The target is an outer membrane receptor protein from Planctomycetota, possibly a single domain of it. Its site spans helices, strands and loops, and offers acidic, basic and aromatic side chains to a 75-residue minibinder.

Target sequence: MNIYKLKPRNPGSDVWDGSNFKGSLIVRAKESDNALRMARLKYKRTQMHKIESQETAYGPWTGANTDFEYVTDSKYSIDGDEEILEEIS

Starting binder sequence: NNLLSGANLTPAERRRLRRIKRRSERIIKKLKKISAAIEASPDGGSPAGIARQKTINDPLDIAHISADLAQARLN

This is the structural model for those sequences.
């Protein structure tokens, strides 16, 4: 497992308007794709009439809108299940 | 509202959604192999390695969302 820090690239942009969380995330995951998908599933936009739209169902925590970095000195173990470990506002 | 359809899917519609899901899952599998190789490389954690990973994460996002939407419509 790796420890990732995810954060919005441009949190003031329109793509983030539907998001209630725009801080940073500390995530334990096997790959960066897993970390992004976990954030995307937890912090969905809520637009009830547009579930068929990819952006309204699962935005905005995508690779295009999210920066990631490896965290090598975290207090969290690399041993464990995939998990969102911390929200940093 | 999260309802995808208020009516039963036809057999043809169900077959199309299963095909979309299977194709998306195959794309995910191929791209995740590339992603794992980038992250495992000696320079995977470098700025160049992270930039390569970001180019793979974009089509991975699309494939994951397509598979998840197809499954939701099938449910």
């Amino acid at each position: 497992m790796n420890i990732y820090k995810l954060k919005p690239r441009n949190p003031g942009s329109d793509v983030w308007d539907g998001s209630n969380f725009k801080g940073s995330l500390i995530v334990r995951a096997k790959e960066s794709d897993n970390a992004l998908r976990m954030a995307r599933l937890k912090y969905k936009r809520t637009q009830m009439h547009k579930i068929e739209s990819q952006e309204t169902a699962y935005g905005p925590w995508t690779g295009a809108n999210t920066d990631f970095e490896y965290v090598t000195d975290s207090k969290y173990s690399i041993d464990g299940d995939e998990e969102i470990l911390e929200e940093i506002s | 509202n999260n309802l995808l359809s208020g009516a039963n899917l036809t057999p043809a519609e169900r077959r199309r959604l299963r095909r979309i899901k299977r194709r998306s899952e195959r794309i995910i599998k191929k791209l995740k192999k590339i992603s794992a190789a980038i992250e495992a490389s000696p320079d995977g954690g470098s700025p160049a390695g992270i930039a390569r990973q970001k180019t793979i994460n974009d089509p991975l996002d699309i494939a994951h969302i397509s598979a998840d939407l197809a499954q939701a419509r099938l449910n």

All structures and outcomes here are computed rather than measured, with each replacement judged from its predicted interface. Target residues are always identified as such, and all others belong to the binder.

At the start, the binder's first helix lies by the target's acidic E31 and D33. Its second helix runs from target F68 and Y70, past the backbone of target G63 and A64, to target R37, R40, Q54 and Y58.

Q: Is L60Y/L69V estimated to strengthen, weaken or preserve binding to the target?

A: It weakens binding greatly, by this estimate. In the starting design's second helix, L60 rests against target D33, and L69 against target Q54 and Y58. The variant cannot be placed reliably on the target. Tyrosine may be too bulky or valine too short, but this design does not separate the two.

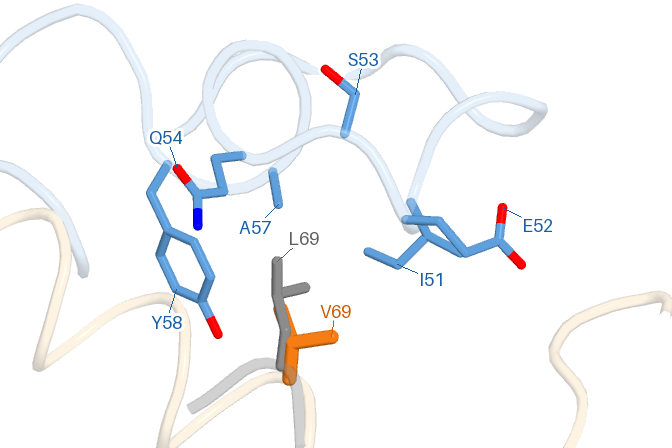
L69V is overlaid on the earlier pose near target Q54 and Y58, with the old side chain gray, the new one orange and target residues blue. In every panel, a dashed line is a polar contact in that particular model; the text goes by what most predictions agree on, which may be fewer bonds.

Q: Would N2V be considered an affinity-maturing change?

A: No, predicted affinity stays about flat. Position 2 is in a loop, where neither the polar asparagine nor the nonpolar valine keeps a steady hold on the target. The starting design remains the best so far.

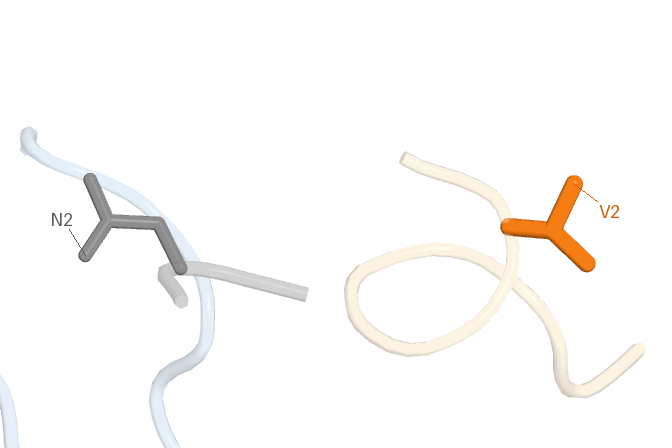
N2V is shown with the old binder overlaid on the new pose and no target residue near enough to draw.

Q: What is the binding consequence of Q53L/L69I?

A: Enhanced binding is predicted, and both second-helix replacements are carried forward. Like glutamine, L53 lies against target F68, and its nonpolar side chain may suit that ring better. I69 keeps leucine's contact with target Q54 but loses the one with target Y58. Meanwhile, target R40 changes salt-bridge partner from D61 to D68. Either replacement could account for the gain.

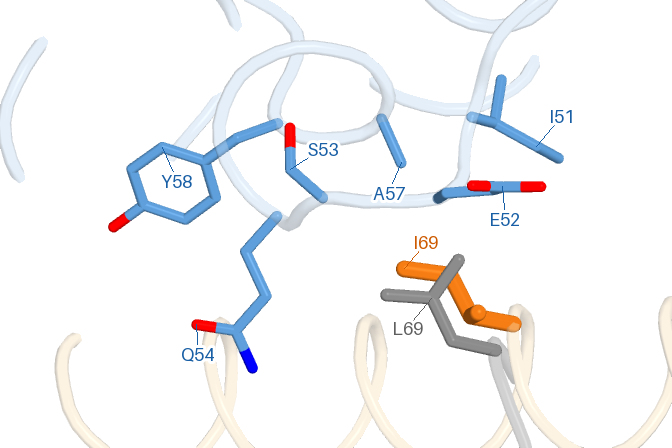
L69I is shown with target I51, Q54 and Y58.

Q: How does I62M/H64A affect binding strength?

A: Predicted binding strength decreases sharply. In the best design so far, I62 has no lasting target contact, while H64, on the same helix, hydrogen-bonds to target D33 and R37 and leans on that arginine. Alanine cannot make those side-chain bonds, so H64A is the likelier cause. That remains an inference, since two residues change and the variant has no dependable pose.

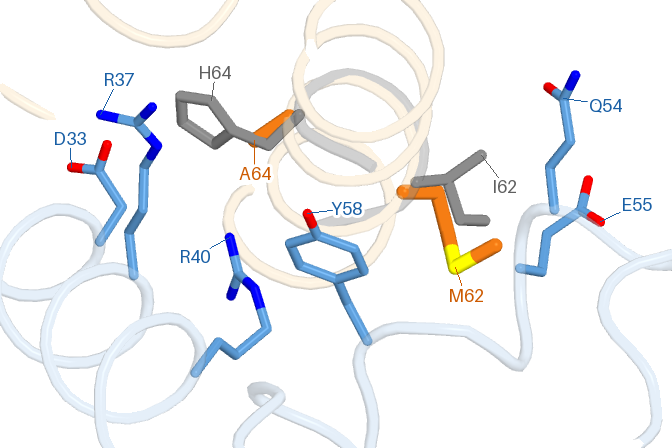
I62M/H64A is shown with target D33, R37, R40 and Q54.

Q: Does D58T strengthen, weaken or preserve binding, at a best estimate?

A: It roughly preserves binding, by this estimate, and is not kept. D58, in the second helix, hydrogen-bonds to the backbone of target A64, whereas threonine only grazes target G63 and A64. The aspartate's bond therefore seems to contribute little.

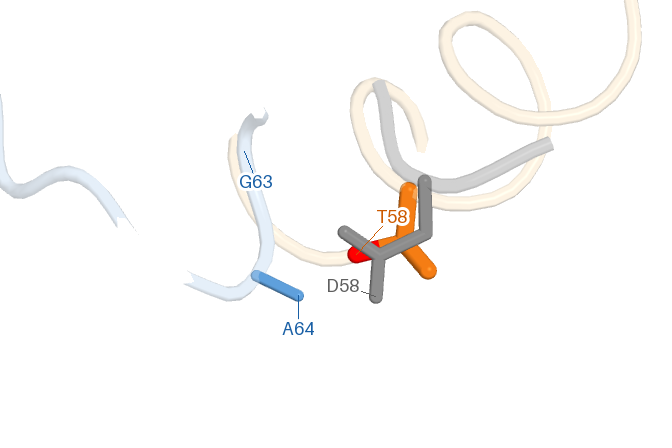
D58T is shown beside target G63 and A64.

Q: Would G44P count as an affinity-maturing change?

A: Yes, it is predicted to mature affinity, and it joins the best design so far. The loop glycine hardly reaches target Y70, but proline settles against it. L53 also gains contact with that tyrosine, although I65 parts from target Y58. Proline plausibly helps by offering a nonpolar ring to the aromatic one and by stiffening the loop.

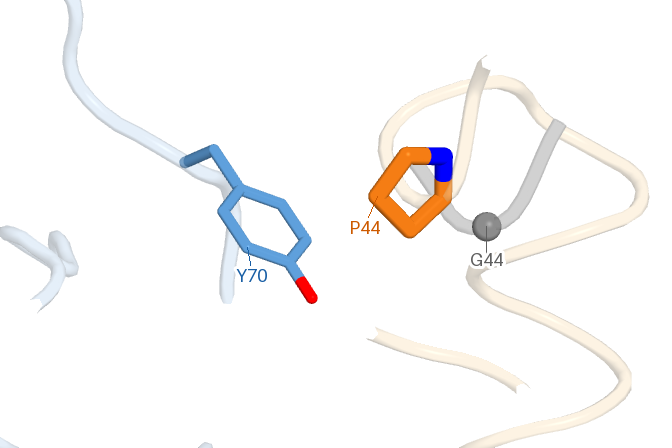
G44P is shown beside target Y70.

Q: In brief, what does K54R/N57D do to binding?

A: Reduced binding is predicted, so this second-helix pair is dropped. R54 retains lysine's salt bridge to target D67, but leaves target F68 to press against target R9, an already nearby positive charge. D57 still touches target L36 but lacks asparagine's hydrogen bond to target S32. Charge repulsion, the lost aromatic contact or the lost bond could each contribute.

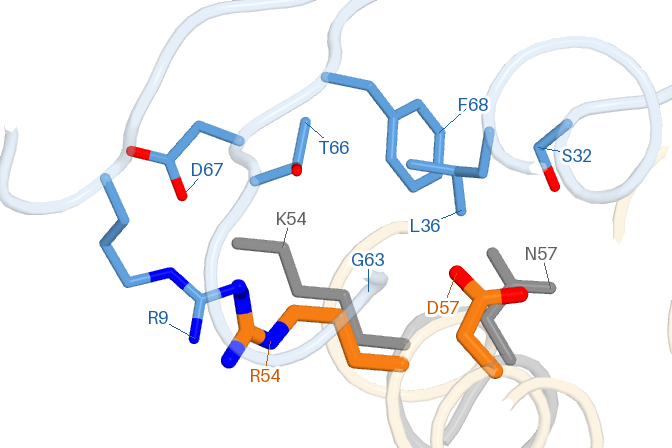
K54R/N57D is shown with target R9, S32, L36, D67 and F68.

Q: What is the impact of S35H/E39I on binding strength?

A: Modelled binding strength decreases, and neither first-helix replacement is kept. H35 preserves serine's hydrogen bond to target E31 and adds packing there. Isoleucine, however, merely brushes target Y70, where E39 hydrogen-bonds to target Y4, S32 and Y70. P44 and L53 also lose touch with target Y70. The missing glutamate network is the likelier explanation, though this design does not isolate it.

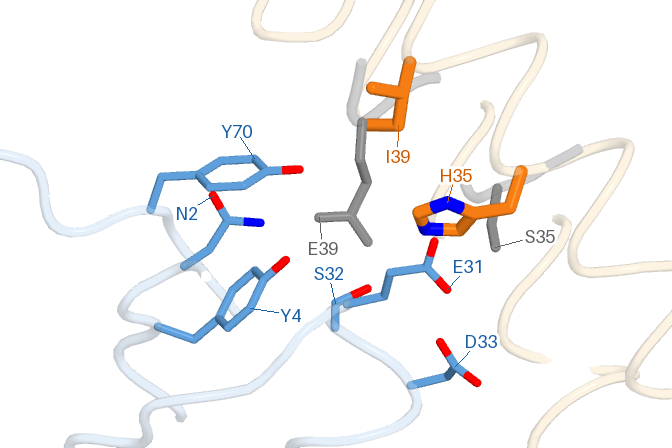
S35H/E39I is shown with target Y4, E31, S32 and Y70.

Q: With P44 now in place, does D58T strengthen, weaken or preserve binding?

A: It again roughly preserves binding, by this estimate, and is left out. The bond to the backbone of target A64 disappears, and threonine finds no stable contact in its place. This supports the view that the aspartate is dispensable.

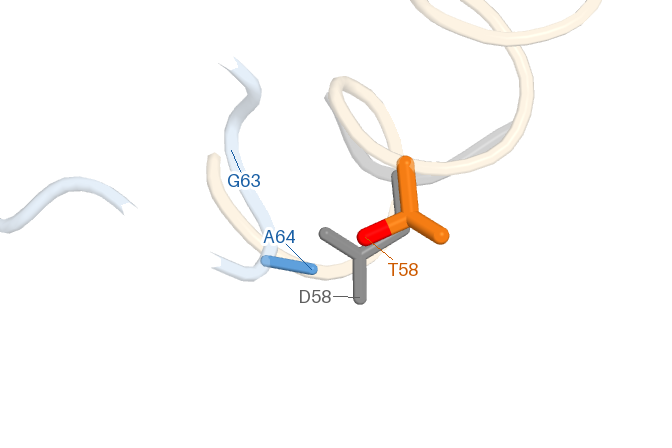
D58T is shown near target G63 and A64.

Q: Would K32R/L53V mature affinity?

A: No, computed affinity stays about level, so K32 and L53 remain. In the first helix, K32 forms salt bridges with target E31 and D33 and a hydrogen bond with target N34. Arginine keeps the latter two interactions and simply rests against the glutamate. The shorter V53 reaches target F68 but no longer target Y70. Retaining a positive charge at 32 and a nonpolar side chain at 53 may be why the pair is tolerated.

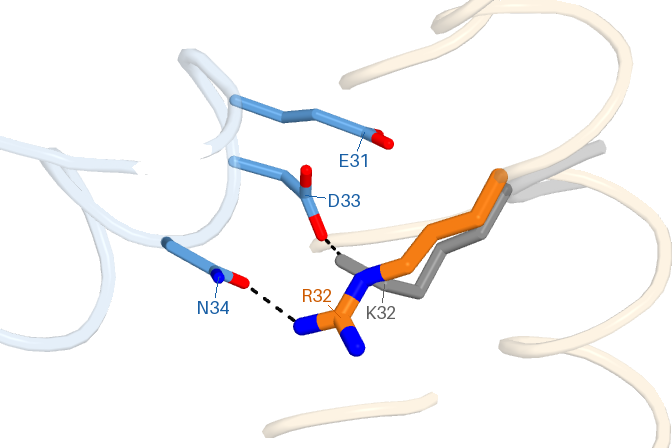
K32R is shown with target E31, D33 and N34.

Q: What does D58T/D61G mean for binding to the target?

A: Greatly enhanced binding is predicted, and both replacements are carried forward. D61, in the second helix, forms a salt bridge with target R40, touches target T62 and bonds to the backbone of target G63, but it also sits near the negative target D33. Glycine gives up all of this and only skims target R40. T58 now both nestles against target A64 and bonds to its backbone. I62, S66 and I69 gain contacts with target E52, Q54 and T56, respectively, while S35 loses its bond to target E31.

Because D58T alone changes little, the gain appears to need D61G, by itself or together with threonine. Removing the aspartate may relieve repulsion and let the helix sit closer.

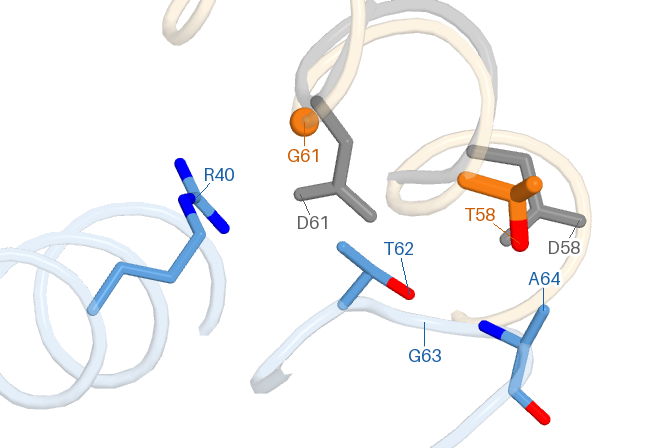
D58T/D61G is shown with target R40, T62, G63 and A64.

Q: How does binding strength respond to L3Y/K32H?

A: Predicted binding strength falls steeply, and no convincing bound arrangement emerges. L3 is a loop residue without a regular target partner, whereas K32 engages target E31, D33 and N34. Histidine is shorter and mostly uncharged, so it probably serves this acidic patch poorly, although an effect of L3Y cannot be excluded.

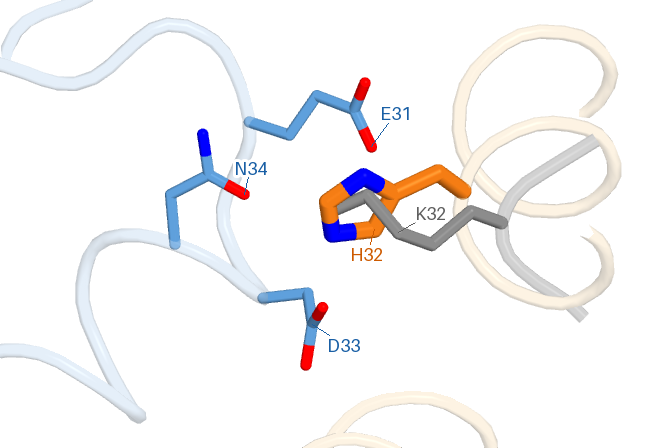
K32H is overlaid on the earlier pose beside target E31, D33 and N34.

Q: Is T58Y expected to strengthen, weaken or preserve binding?

A: It weakens binding greatly, by this estimate. The new tyrosine still touches target A64 but loses the backbone hydrogen bond. Contacts shift along the helix: K54, I62 and I69 leave target F68, E52 and T56, respectively, while I65 gains target Q54 and Y58. Since losing the backbone bond costs little in earlier designs, the ring's bulk is the more plausible problem.

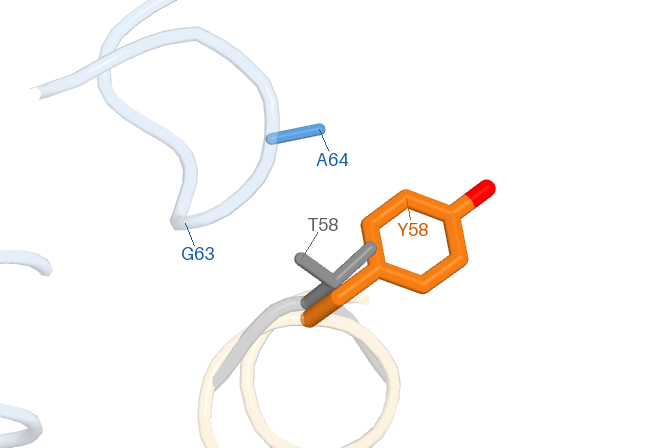
T58Y is shown beside target G63 and A64.

Q: Would E39Q be considered affinity-maturing?

A: No, it severely erodes predicted affinity. Glutamine keeps the hydrogen bond to target Y4 and finds the backbone of target K30, but loses the bonds to target Y70 and to both the side chain and backbone of target S32. Some second-helix contacts also go. Glutamate accepts hydrogen bonds through both oxygens, and an amide swaps one for a donor. That accepting ability seems to outweigh any repulsion from nearby target E31.

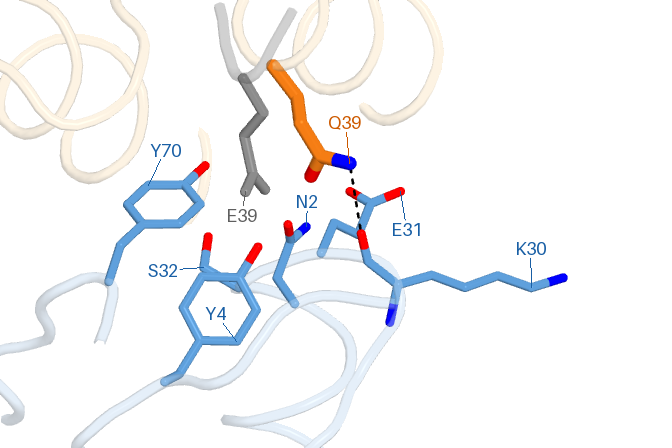
E39Q is shown with target Y4, K30, E31, S32 and Y70.

Q: How would you summarise the binding consequence of K32D/K54Q?

A: Greatly reduced binding is predicted, with no trustworthy placement on the target. In the best design so far, K32 pairs with target E31 and D33, and K54 with target D67. Aspartate would put a negative charge into the acidic patch, and glutamine cannot form the other salt bridge. Both changes may matter, but their shares are unknown.

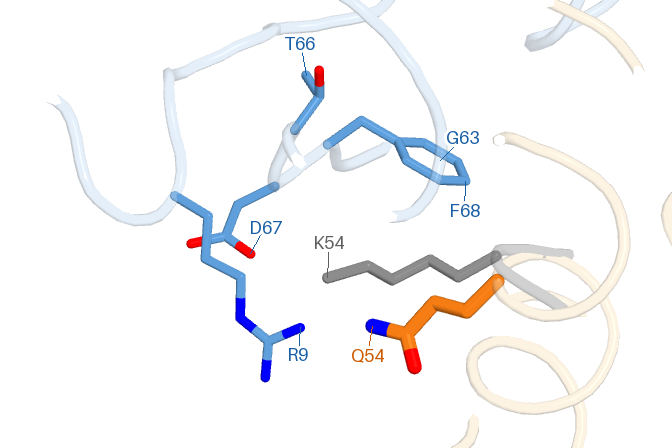
K54Q is overlaid on the earlier pose near target R9, D67 and F68.

Q: What impact does L60A/D68E have on binding strength?

A: Computed binding strength decreases by a large margin. L60 lies against target D33, while D68 forms a salt bridge with target R37 and touches target Y58. Alanine offers less packing surface, and glutamate holds the same charge farther out. The variant's pose is too uncertain for contacts to explain the loss.

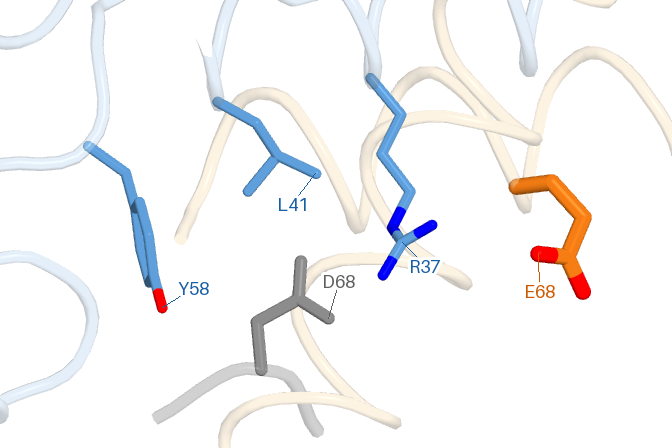
D68E is overlaid on the earlier pose near target R37, L41 and Y58.

Q: By your best estimate, does K32H/E39V strengthen, weaken or preserve binding?

A: It weakens binding greatly, by this estimate, and leaves the binder's position unresolved. The pair removes both the lysine that bridges to target E31 and D33 and the glutamate that bonds to target Y4, S32 and Y70. Mostly neutral histidine and nonpolar valine probably leave the first helix with little to anchor it.

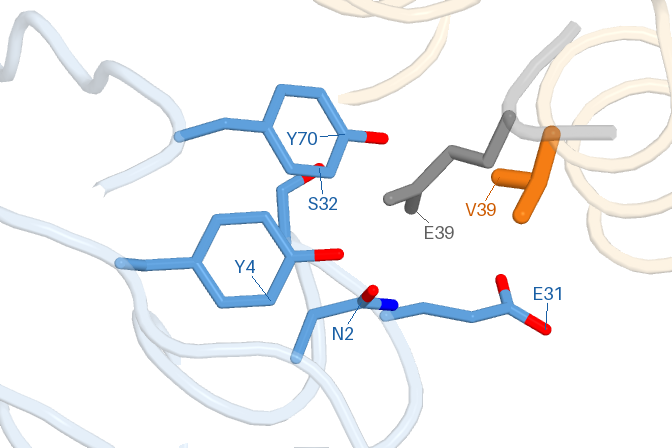
E39V is shown with target Y4, E31, S32 and Y70.

The best design overall carries G44P/Q53L/D58T/D61G/L69I. Its interface is confidently modelled, and it is predicted to bind far better than the starting design.

Final binder sequence: NNLLSGANLTPAERRRLRRIKRRSERIIKKLKKISAAIEASPDPGSPAGIARLKTINTPLGIAHISADIAQARLN

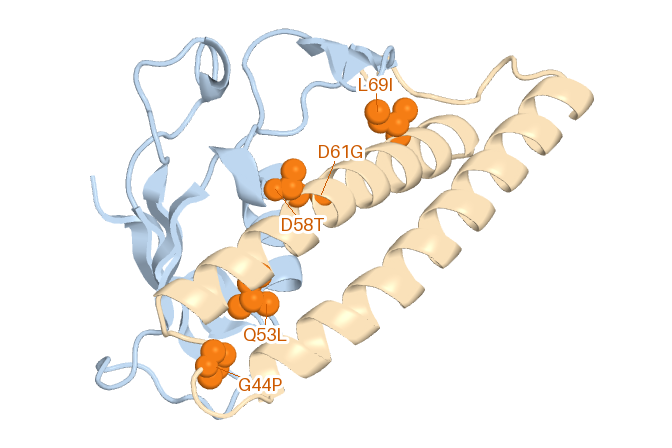
The final complex is shown with the target pale blue, the binder pale orange and the side chains that differ from the start as orange spheres.

Against this target, the predictions favor a first helix with a positive side chain at 32, facing the acidic patch at target E31 and D33, and glutamate at 39, accepting hydrogen bonds from target Y4, S32 and Y70. They favor nonpolar cover for target F68 and Y70, supplied by P44, I50 and L53. Where the second helix passes target G63 and A64, they favor small residues, with glycine at 61 alongside threonine at 58.

The rest of the favored interface rests on paired replacements, so each position is less certain: K54 for target D67, N57 for target S32, L60 and H64 around target D33, D68 for target R37, and I69 against target Q54, T56 and Y58. The predictions argue most directly against a bulky ring at 58 and against neutralising E39, even with glutamine. They also suggest avoiding a neutral or acidic residue at 32, aspartate at 61, and the loss of L60 or H64.